# Side-chain changes in a minibinder against ribosomal protein L11 methyltransferase

A phenylalanine in a glycine-rich loop marks the binding site on ribosomal protein L11 methyltransferase from Thermaceae. The site also includes an aromatic patch on a β-sheet and neighbouring loops bearing histidine, tyrosine and aspartate. All structures and outcomes here are computed rather than measured, so every effect on binding is a prediction.

Target sequence: MWVYRLKGTLEALDPILPGLFDGGARGLWEREGEVWAFFPAPVDLPYEGVWEEVGDEDWLEAWRRDLKPALAPPFVVLAPWHTWEGAEIPLVIEPGMAFGTGHHETTRLALKALARHLRPGDKVLDLGTGSGVLAIAAEKLGGKALGVDIDPMVLPQAEANAKRNGVRPRFLEGSLEAALPFGPFDLLVANLYAELHAALAPRYREALVPGGRALLTGILKDRAPLVREAMAGAGFRPLEEAAEGEWVLLAYGR

Starting 66-residue minibinder: MKRRFRLALKVDGEEVVSYFFLPEGDPTSSEVEEHVAILLPHIDASGDLDAHVYDEDGRQVRFLAR

The predicted pose of the binder on its target:
């Protein structure tokens, strides 16, 4: 990977940004009075930037090596090379490049909420399943889970993670629409973001049985009012709220 | 025409703002993760990580969390 370093801010350099991308830039980063434009290889550009070759693979190995078990009682999230002697229910998840490791507050909030709300035998939808961690947890609690994700590239990893854990949730490519033919569900869990939850709220009602529950996270505290208003407008009643740091989980009943 | 996206990456209490382009559609989680992997070697952080992605209208289109 190569970086083309230009003095200035993204705002000041805005007129030339299209030219950088036309020249093959894959992304830009502003740092301390410079813009770093990332390229596969140096190219001839009409600007006064400086080329630097940069390495990137050693950070990933160091990060993976230093990764620790993540507690979300009654669960613990483990990488395949971890050992665990505690009483917690293990969730063995192969770490991605940077995301889906189970360490984030929203994942912990969702795991804890699954343990509080899931009843054995429940049909569970994991919307935006990613690594499959929530679908796998639901199966370990005695539920029957369907995980959906619009990114088909994550599904083979979700399947492999489920195998590591001795469970067989179903995984499908798609959005909520792809899940609806397999519903209605007893429980929906979704680690997304506030604006998407608000847009989907009427469709969440369609996805759930009467008396079914929605566990919604990926929501910053200051964005929670948007989700509360949308869910109330869709006829949901609040059941609980949980928080960790700046993140919240909002639980609703149909 | 390529679509421009703004990535707000929060790493150990520091926010990094980046841009990237796609030929069409909204970014997938894999496309965002691929872009973040370009940046992370140059960010002095190993802790908590989340990514918020916005389109040209300022609408959020993706969230990823470690």
């Amino acid at each position: 990977m190569w970086v083309y370093r230009l003095k200035g801010t993204l705002e000041a350099l805005d007129p030339i940004l299209p030219g950088l991308f036309d020249g093959g830039a894959r992304g830009l980063w502003e740092r301390e009075g410079e813009v770093w434009a990332f390229f596969p290889a140096p190219v001839d550009l009409p600007y006064e930037g400086v080329w630097e070759e940069v390495g990137d693979e050693d950070w990933l190995e160091a990060w993976r090596r230093d990764l620790k078990p993540a507690l979300a009682p009654p669960f613990v999230v483990l990488a395949p090379w971890h050992t665990w002697e505690g009483a917690e229910i293990p969730l063995v998840i192969e770490p991605g490049m940077a995301f889906g490791t189970g360490h984030h507050e929203t994942t912990r909030l969702a795991l804890k909420a699954l343990a509080r709300h899931l009843r054995p035998g429940d049909k569970v939808l994991d919307l935006g399943t990613g690594s499959g961690v929530l679908a796998i947890a639901a199966e370990k609690l005695g539920g029957k889970a369907l995980g959906v994700d619009i990114d088909p590239m994550v599904l083979p990893q979700a399947e492999a993670n489920a195998k590591r854990n001795g469970v067989r949730p179903r995984f499908l490519e798609g959005s909520l629409e792809a899940a609806l033919p397999f519903g209605p569900f007893d429980l929906l869990v979704a680690n997304l973001y506030a604006e998407l939850h608000a847009a989907l709220a009427p469709r969440y009602r369609e996805a759930l049985v009467p008396g079914g529950r929605a566990l919604l996270t990926g929501i910053l505290k200051d964005r929670a009012p948007l989700v509360r208003e949308a869910m109330a407008g869709a006829g949901f009643r609040p059941l609980e709220e949980a928080a960790e740091g700046e993140w919240v989980l909002l639980a609703y009943g149909r | 025409m390529k679509r421009r996206f703004r990535l707000a990456l929060k790493v150990d209490g520091e926010e990094v703002v980046s841009y990237f382009f796609l030929p069409e559609g909204d970014p997938t989680s894999s496309e965002v993760e691929e872009h973040v992997a370009i940046l992370l070697p140059h960010i002095d952080a190993s802790g908590d990580l989340d990514a918020h992605v916005y389109d040209e209208d300022g609408r959020q289109v993706r969230f990823l969390a470690r």

## The starting interface

The binder's E33, V36, L49, A51 and L64 surround that loop phenylalanine, target F99. Binder helix residues I38, L39 and H42 cover the aromatic patch of target W29, W36 and F38. Binder S30 hydrogen-bonds to target D151, while the binder's last strand runs past target Y193. Each trial alters the current lead, the best design so far, and is compared with it; changes always refer to binder residues.

## The binder's helix and flanking strands

Trial 1 combines I38->M and F63->Y, and computed binding goes down sharply. In the current lead, helix residue I38 rests against target M1 and F38, and F63, on strand 4, lies among target L192, Y193, G218 and W247. The variant cannot be placed reliably on the target, so its contacts are unknown. The added hydroxyl may be hard to accommodate, or the flexible methionine may fit less well.

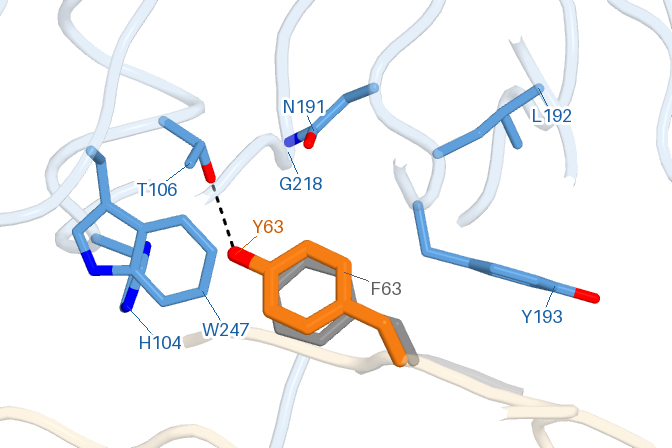
F63->Y near target L192, Y193, G218 and W247, with the old side chain in gray, the new one in orange and target residues in blue. Here and below, any dashes link polar atoms that lie close in one sampled model; the text follows the consensus of the predictions, so the two can differ.

Trial 2, F21->I with D50->L, gives a much poorer predicted binder. Before the change, binder F21 on strand 2 meets the target's own F21, and D50 on strand 3 hydrogen-bonds to target H104. No dependable model of the new complex emerges. Leucine cannot make that hydrogen bond and isoleucine lacks the ring, so either loss could contribute.

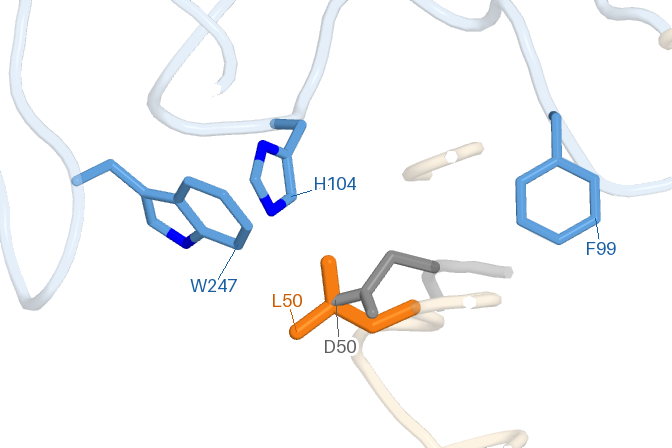
D50->L beside target F99, H104 and W247.

In trial 3, S30->A and H42->F are together predicted to be deleterious. At the start of the helix, alanine gives up serine's hydrogen bonds to target D151 and its contact with M153, and nearby binder E33 loses its bonds to the backbone of target A98 and F99. F42 keeps histidine's packing against target W29, W36, F38 and V54, though a backbone bond to R31 disappears. The lost polar contacts are a plausible cause.

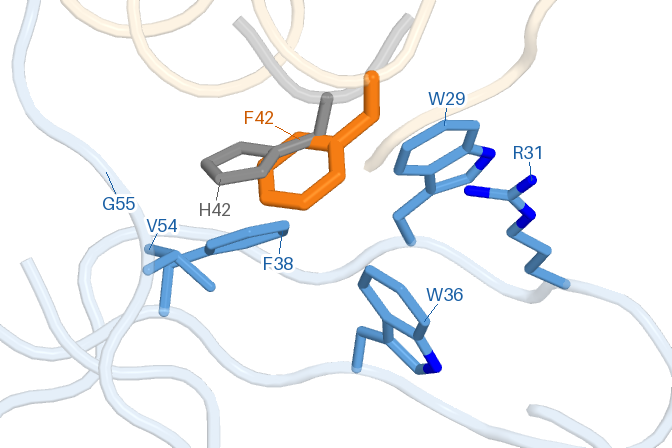
H42->F among target W29, R31, W36, F38 and V54.

Trial 4 introduces S18->Y and E33->M, which are predicted to be neutral. On strand 2, Y18 hydrogen-bonds to the backbone of target G27, where serine reaches L28, and adds packing against G27 and F38. M33 still touches target M97 but lacks glutamate's bonds to the M97–F99 backbone. Gains and losses may cancel, and the starting design remains the current lead.

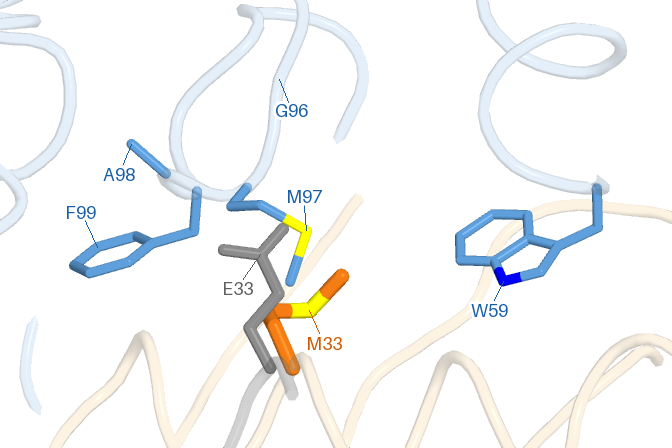
E33->M next to target G96, M97, A98 and F99.

With K2->R and E24->D in trial 5, computed binding is essentially unchanged. K2 only grazes target F21, whereas R2 forms a salt bridge with target D22; loop position 24 has no lasting contact in either form. Both changes preserve charge, and a peripheral salt bridge may be worth little in competition with water. Neither is kept.

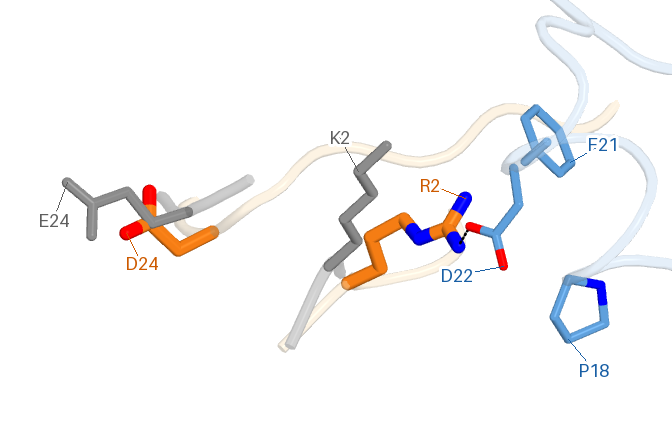
K2->R and E24->D, shown with target P18, F21 and D22.

## The surface around target F99, H104 and W247

Trial 6 pairs F20->L with D50->E and is superior by the score. D50 engages only target H104, but E50 hydrogen-bonds to and lies against both H104 and W247. On strand 2, position 20 skims target R26 and G27 before and after. The contacts suggest that glutamate's extra methylene supplies useful reach, although the changes are not tested separately. Both enter the current lead.

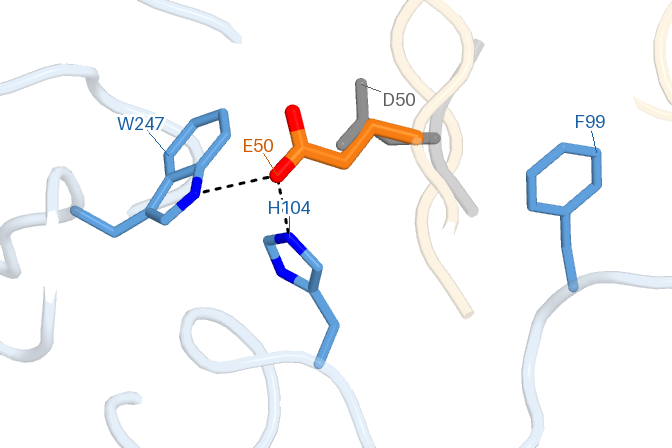
D50->E with target F99, H104 and W247.

Trial 7, A51->I plus F63->I, is less likely to bind, by the model. On strand 3, I51 touches target F99 just as alanine does, while I63 retains target Y193 and W247 but loses G218. The binder also shifts, rearranging the hydrogen bonds of strand 2 along target R26–L28. Extra bulk at 51 or the missing ring at 63 could alter how it seats.

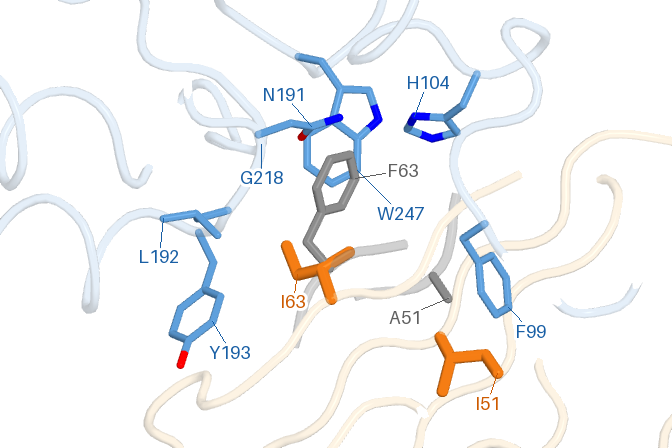
F63->I and A51->I near target F99, Y193, G218 and W247.

The changes in trial 8, E33->K and E50->I, are predicted to be strongly deleterious. In the current lead, E33 accepts hydrogen bonds from the target's M97–F99 backbone, and E50 bridges target H104 and W247. Neither lysine nor isoleucine has a side chain that can accept these bonds. That is a reasonable explanation, but the variant's placement is too uncertain to confirm it.

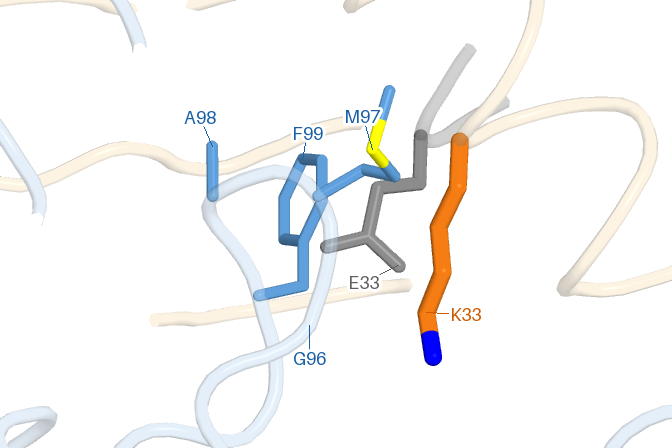
E33->K beside the target loop from G96 to F99.

## The aromatic patch and target Y193

Trial 9 makes V16->E and H42->F, and computed binding goes up. On strand 2, valine's nonpolar contact with target W29 becomes a hydrogen bond from E16, presumably to the indole NH. H42 touches target W29 and W36 in the current lead, and F42 extends this to R31 and V54. Binder L40 also gains contact with target A98. Both changes are carried forward, and the result suggests that F42 alone does not account for the decline in trial 3.

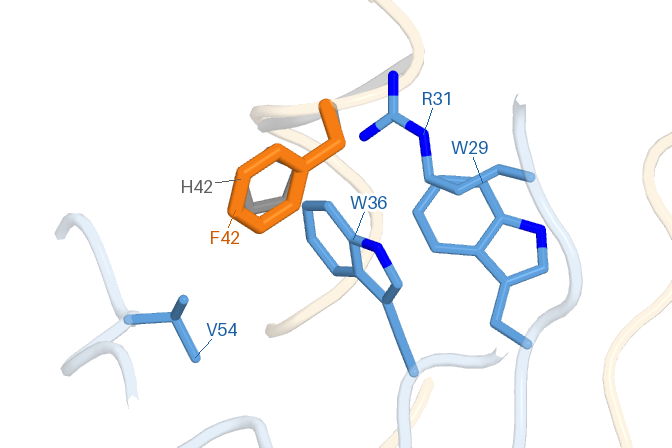
H42->F against target W29, R31, W36 and V54.

Trial 10, with I38->A and Q60->I, is inferior by the score. A38 still meets target M1 and F38, and loop residue I60 keeps glutamine's contact with target Y193 while adding E195. Elsewhere, binder R66 rearranges its bonds to the glycine-rich loop. Alanine probably fills the space less fully, and isoleucine may be a poor neighbour for a carboxylate.

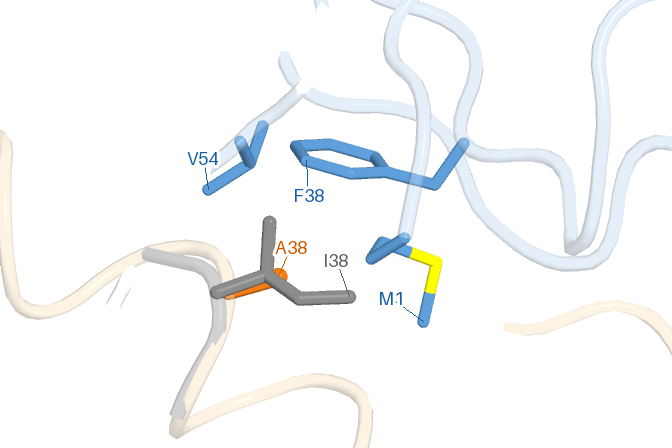
I38->A facing target M1, F38 and V54.

In trial 11, P23->N and R62->A yield a better predicted binder. Position 23 makes no persistent target contact either way. On strand 4, R62 only brushes target I150 and Y193, and A62 brushes Y193 alone. These local contacts do not explain the gain, which may be indirect. Binder R4 forms a salt bridge with target D14, V17 meets target W29, and Y19 bonds to the backbone of target G27, while the hydrogen bonds from binder E16 and S18 lapse. Both changes join the current lead.

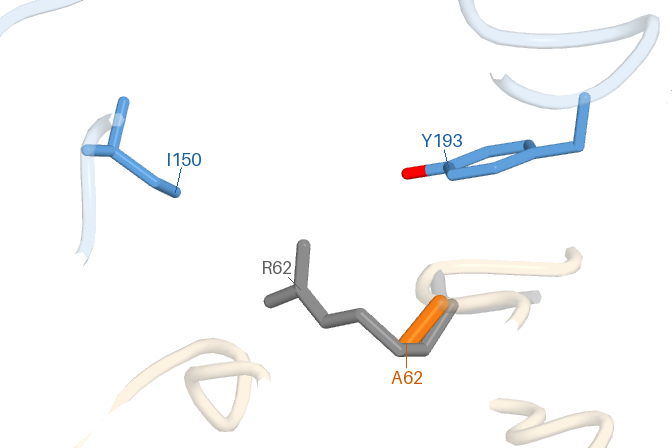
R62->A near target I150 and Y193.

Trial 12 applies F42->D and R66->H and is far less likely to bind, by the model. F42 covers target W29, W36, F38 and V54, of which D42 retains only W29. At the binder's C-terminus, H66 keeps target W63 and a backbone bond to H104, but trades packing against A98, F99 and T101 for contact with H103 and a bond to the A98 backbone. A charge on the nonpolar patch is probably costly, though the loss of arginine may also matter.

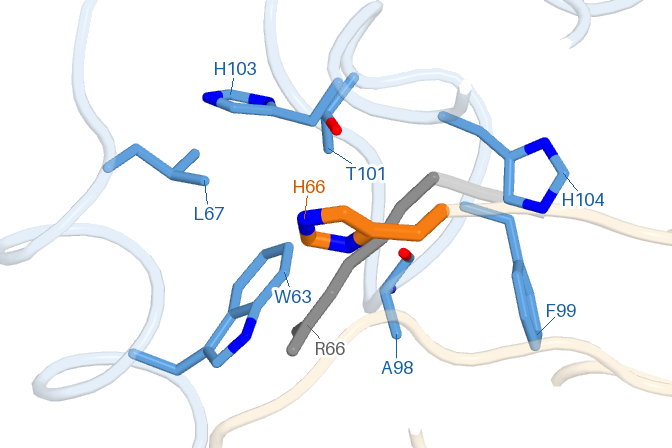
R66->H among target W63, A98, F99, T101, H103 and H104.

Trial 13, D12->N with F42->H, is level with the current lead by the score. Loop position 12 has no stable target contact, and H42 covers the same target residues as phenylalanine: W29, W36, F38 and V54. Either ring thus appears adequate here, which cautions against crediting trial 9 to F42 alone. The current lead keeps D12 and F42.

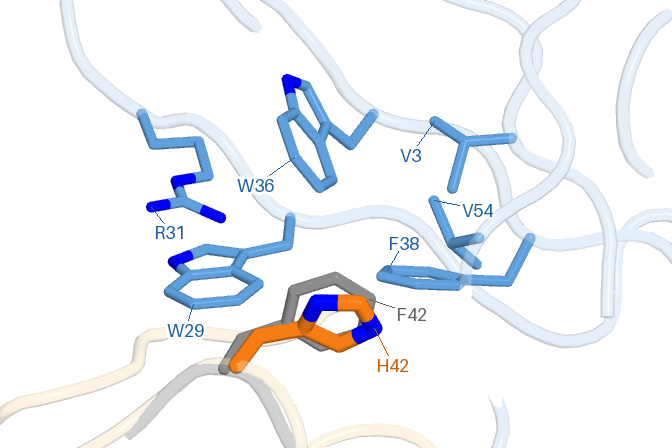
F42->H with target W29, W36, F38 and V54.

After E16->F and P41->I in trial 14, computed binding goes down steeply. F16, like the glutamate it replaces, hardly reaches target W29. In the helix, I41 adds target V54 and E57 to proline's contact with W59, while binder V17 and Y19 lose their hold on target W29 and G27, respectively. Replacing proline may reshape the helix, but the contacts do not clearly account for so large a decline.

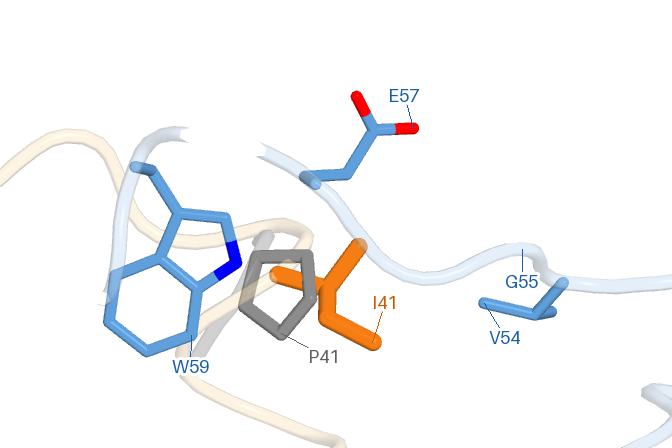
P41->I beside target V54, G55, E57 and W59.

## The target loops bearing D151, F99 and Y193

Trial 15 combines S30->A with A62->R and is markedly inferior by the score. A30 keeps the backbone bond to target D151 and the contact with M153, but the hydroxyl's bond to D151 is gone, and binder T28 also loses that aspartate. R62 again only skims target I150 and Y193. Both trials containing A30 decline, which points to a role for the hydroxyl, although this one also reverses part of trial 11.

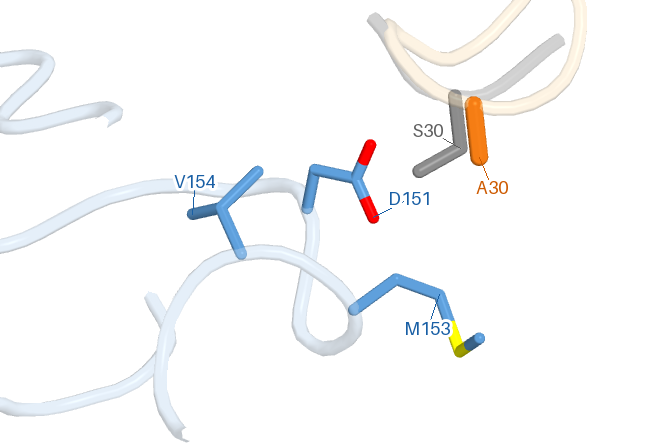
S30->A next to target D151, M153 and V154.

Trial 16, E33->M and Q60->V, produces a poorer predicted binder. Each new side chain keeps its predecessor's partners: target M97 and F99 for position 33, and target Y193 for position 60. However, binder V36, L49 and A51 all lose contact with target F99. A looser enclosure of that ring may be responsible; V36 also loses it alongside M33 in trial 4, where Y18 may compensate.

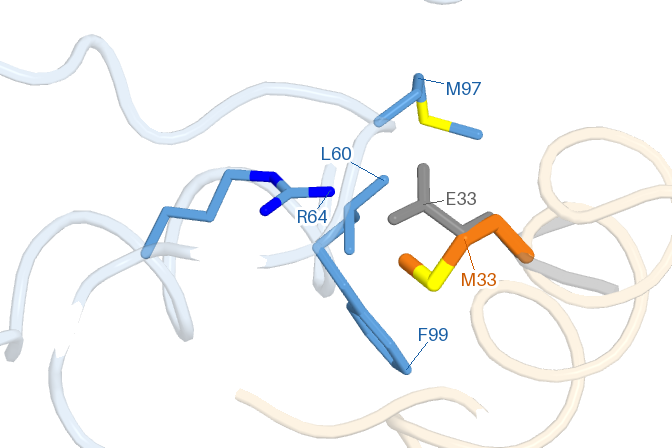
E33->M near target L60, R64, M97 and F99.

In trial 17, Q60->E and A65->E are predicted to be highly deleterious. Glutamine's contact with target Y193 gives way to a carboxylate close to target E195. On strand 4, E65 stays against target H104 and gains hydrogen bonds to T107 and N191, but loses alanine's backbone pairing with G100. Binder F63 also leaves target G218. Charge repulsion and the cost of accommodating a larger, charged residue plausibly outweigh the new bonds.

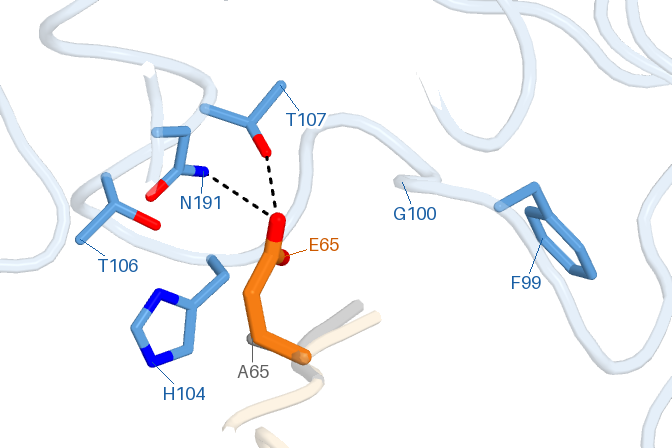
A65->E among target G100, H104, T107 and N191.

## The whole interface

The best design overall comes from trial 11 and carries V16->E, F20->L, P23->N, H42->F, D50->E and R62->A. It is far superior to the start by the score, and its interface is modelled with confidence.

Final sequence: MKRRFRLALKVDGEEEVSYLFLNEGDPTSSEVEEHVAILLPFIDASGDLEAHVYDEDGRQVAFLAR

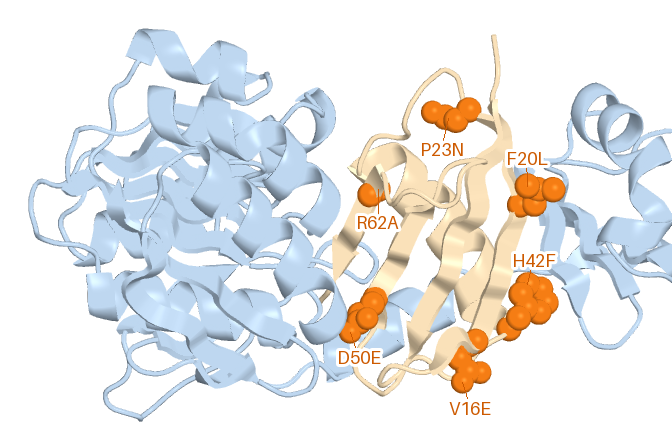
The final complex, with the target in pale blue, the binder in pale orange and side chains that differ from the start as orange spheres.

Because every trial changes a pair of residues, preferences at single positions remain inferences. The predictions favor a binder that encloses target F99 with aliphatic V36, L49, A51 and L64, flanked by E33 and R66. They favor covering the aromatic patch with bulky nonpolar residues at binder positions 38 and 39 and a ring, phenylalanine or histidine, at 42. Phenylalanine is preferred at binder position 63, against target Y193, G218 and W247.

The favored polar contacts are serine at binder position 30 for target D151, glutamate at 50 for target H104 and W247, and backbone pairing from binder L20, A65 and R66 to target L28, G100 and H104. Binder positions 41, 60 and 62 fare best with proline, glutamine and alanine, respectively. The predictions argue against carboxylates at 42, 60 or 65, lysine at 33, and aliphatic replacements at 30 or 50.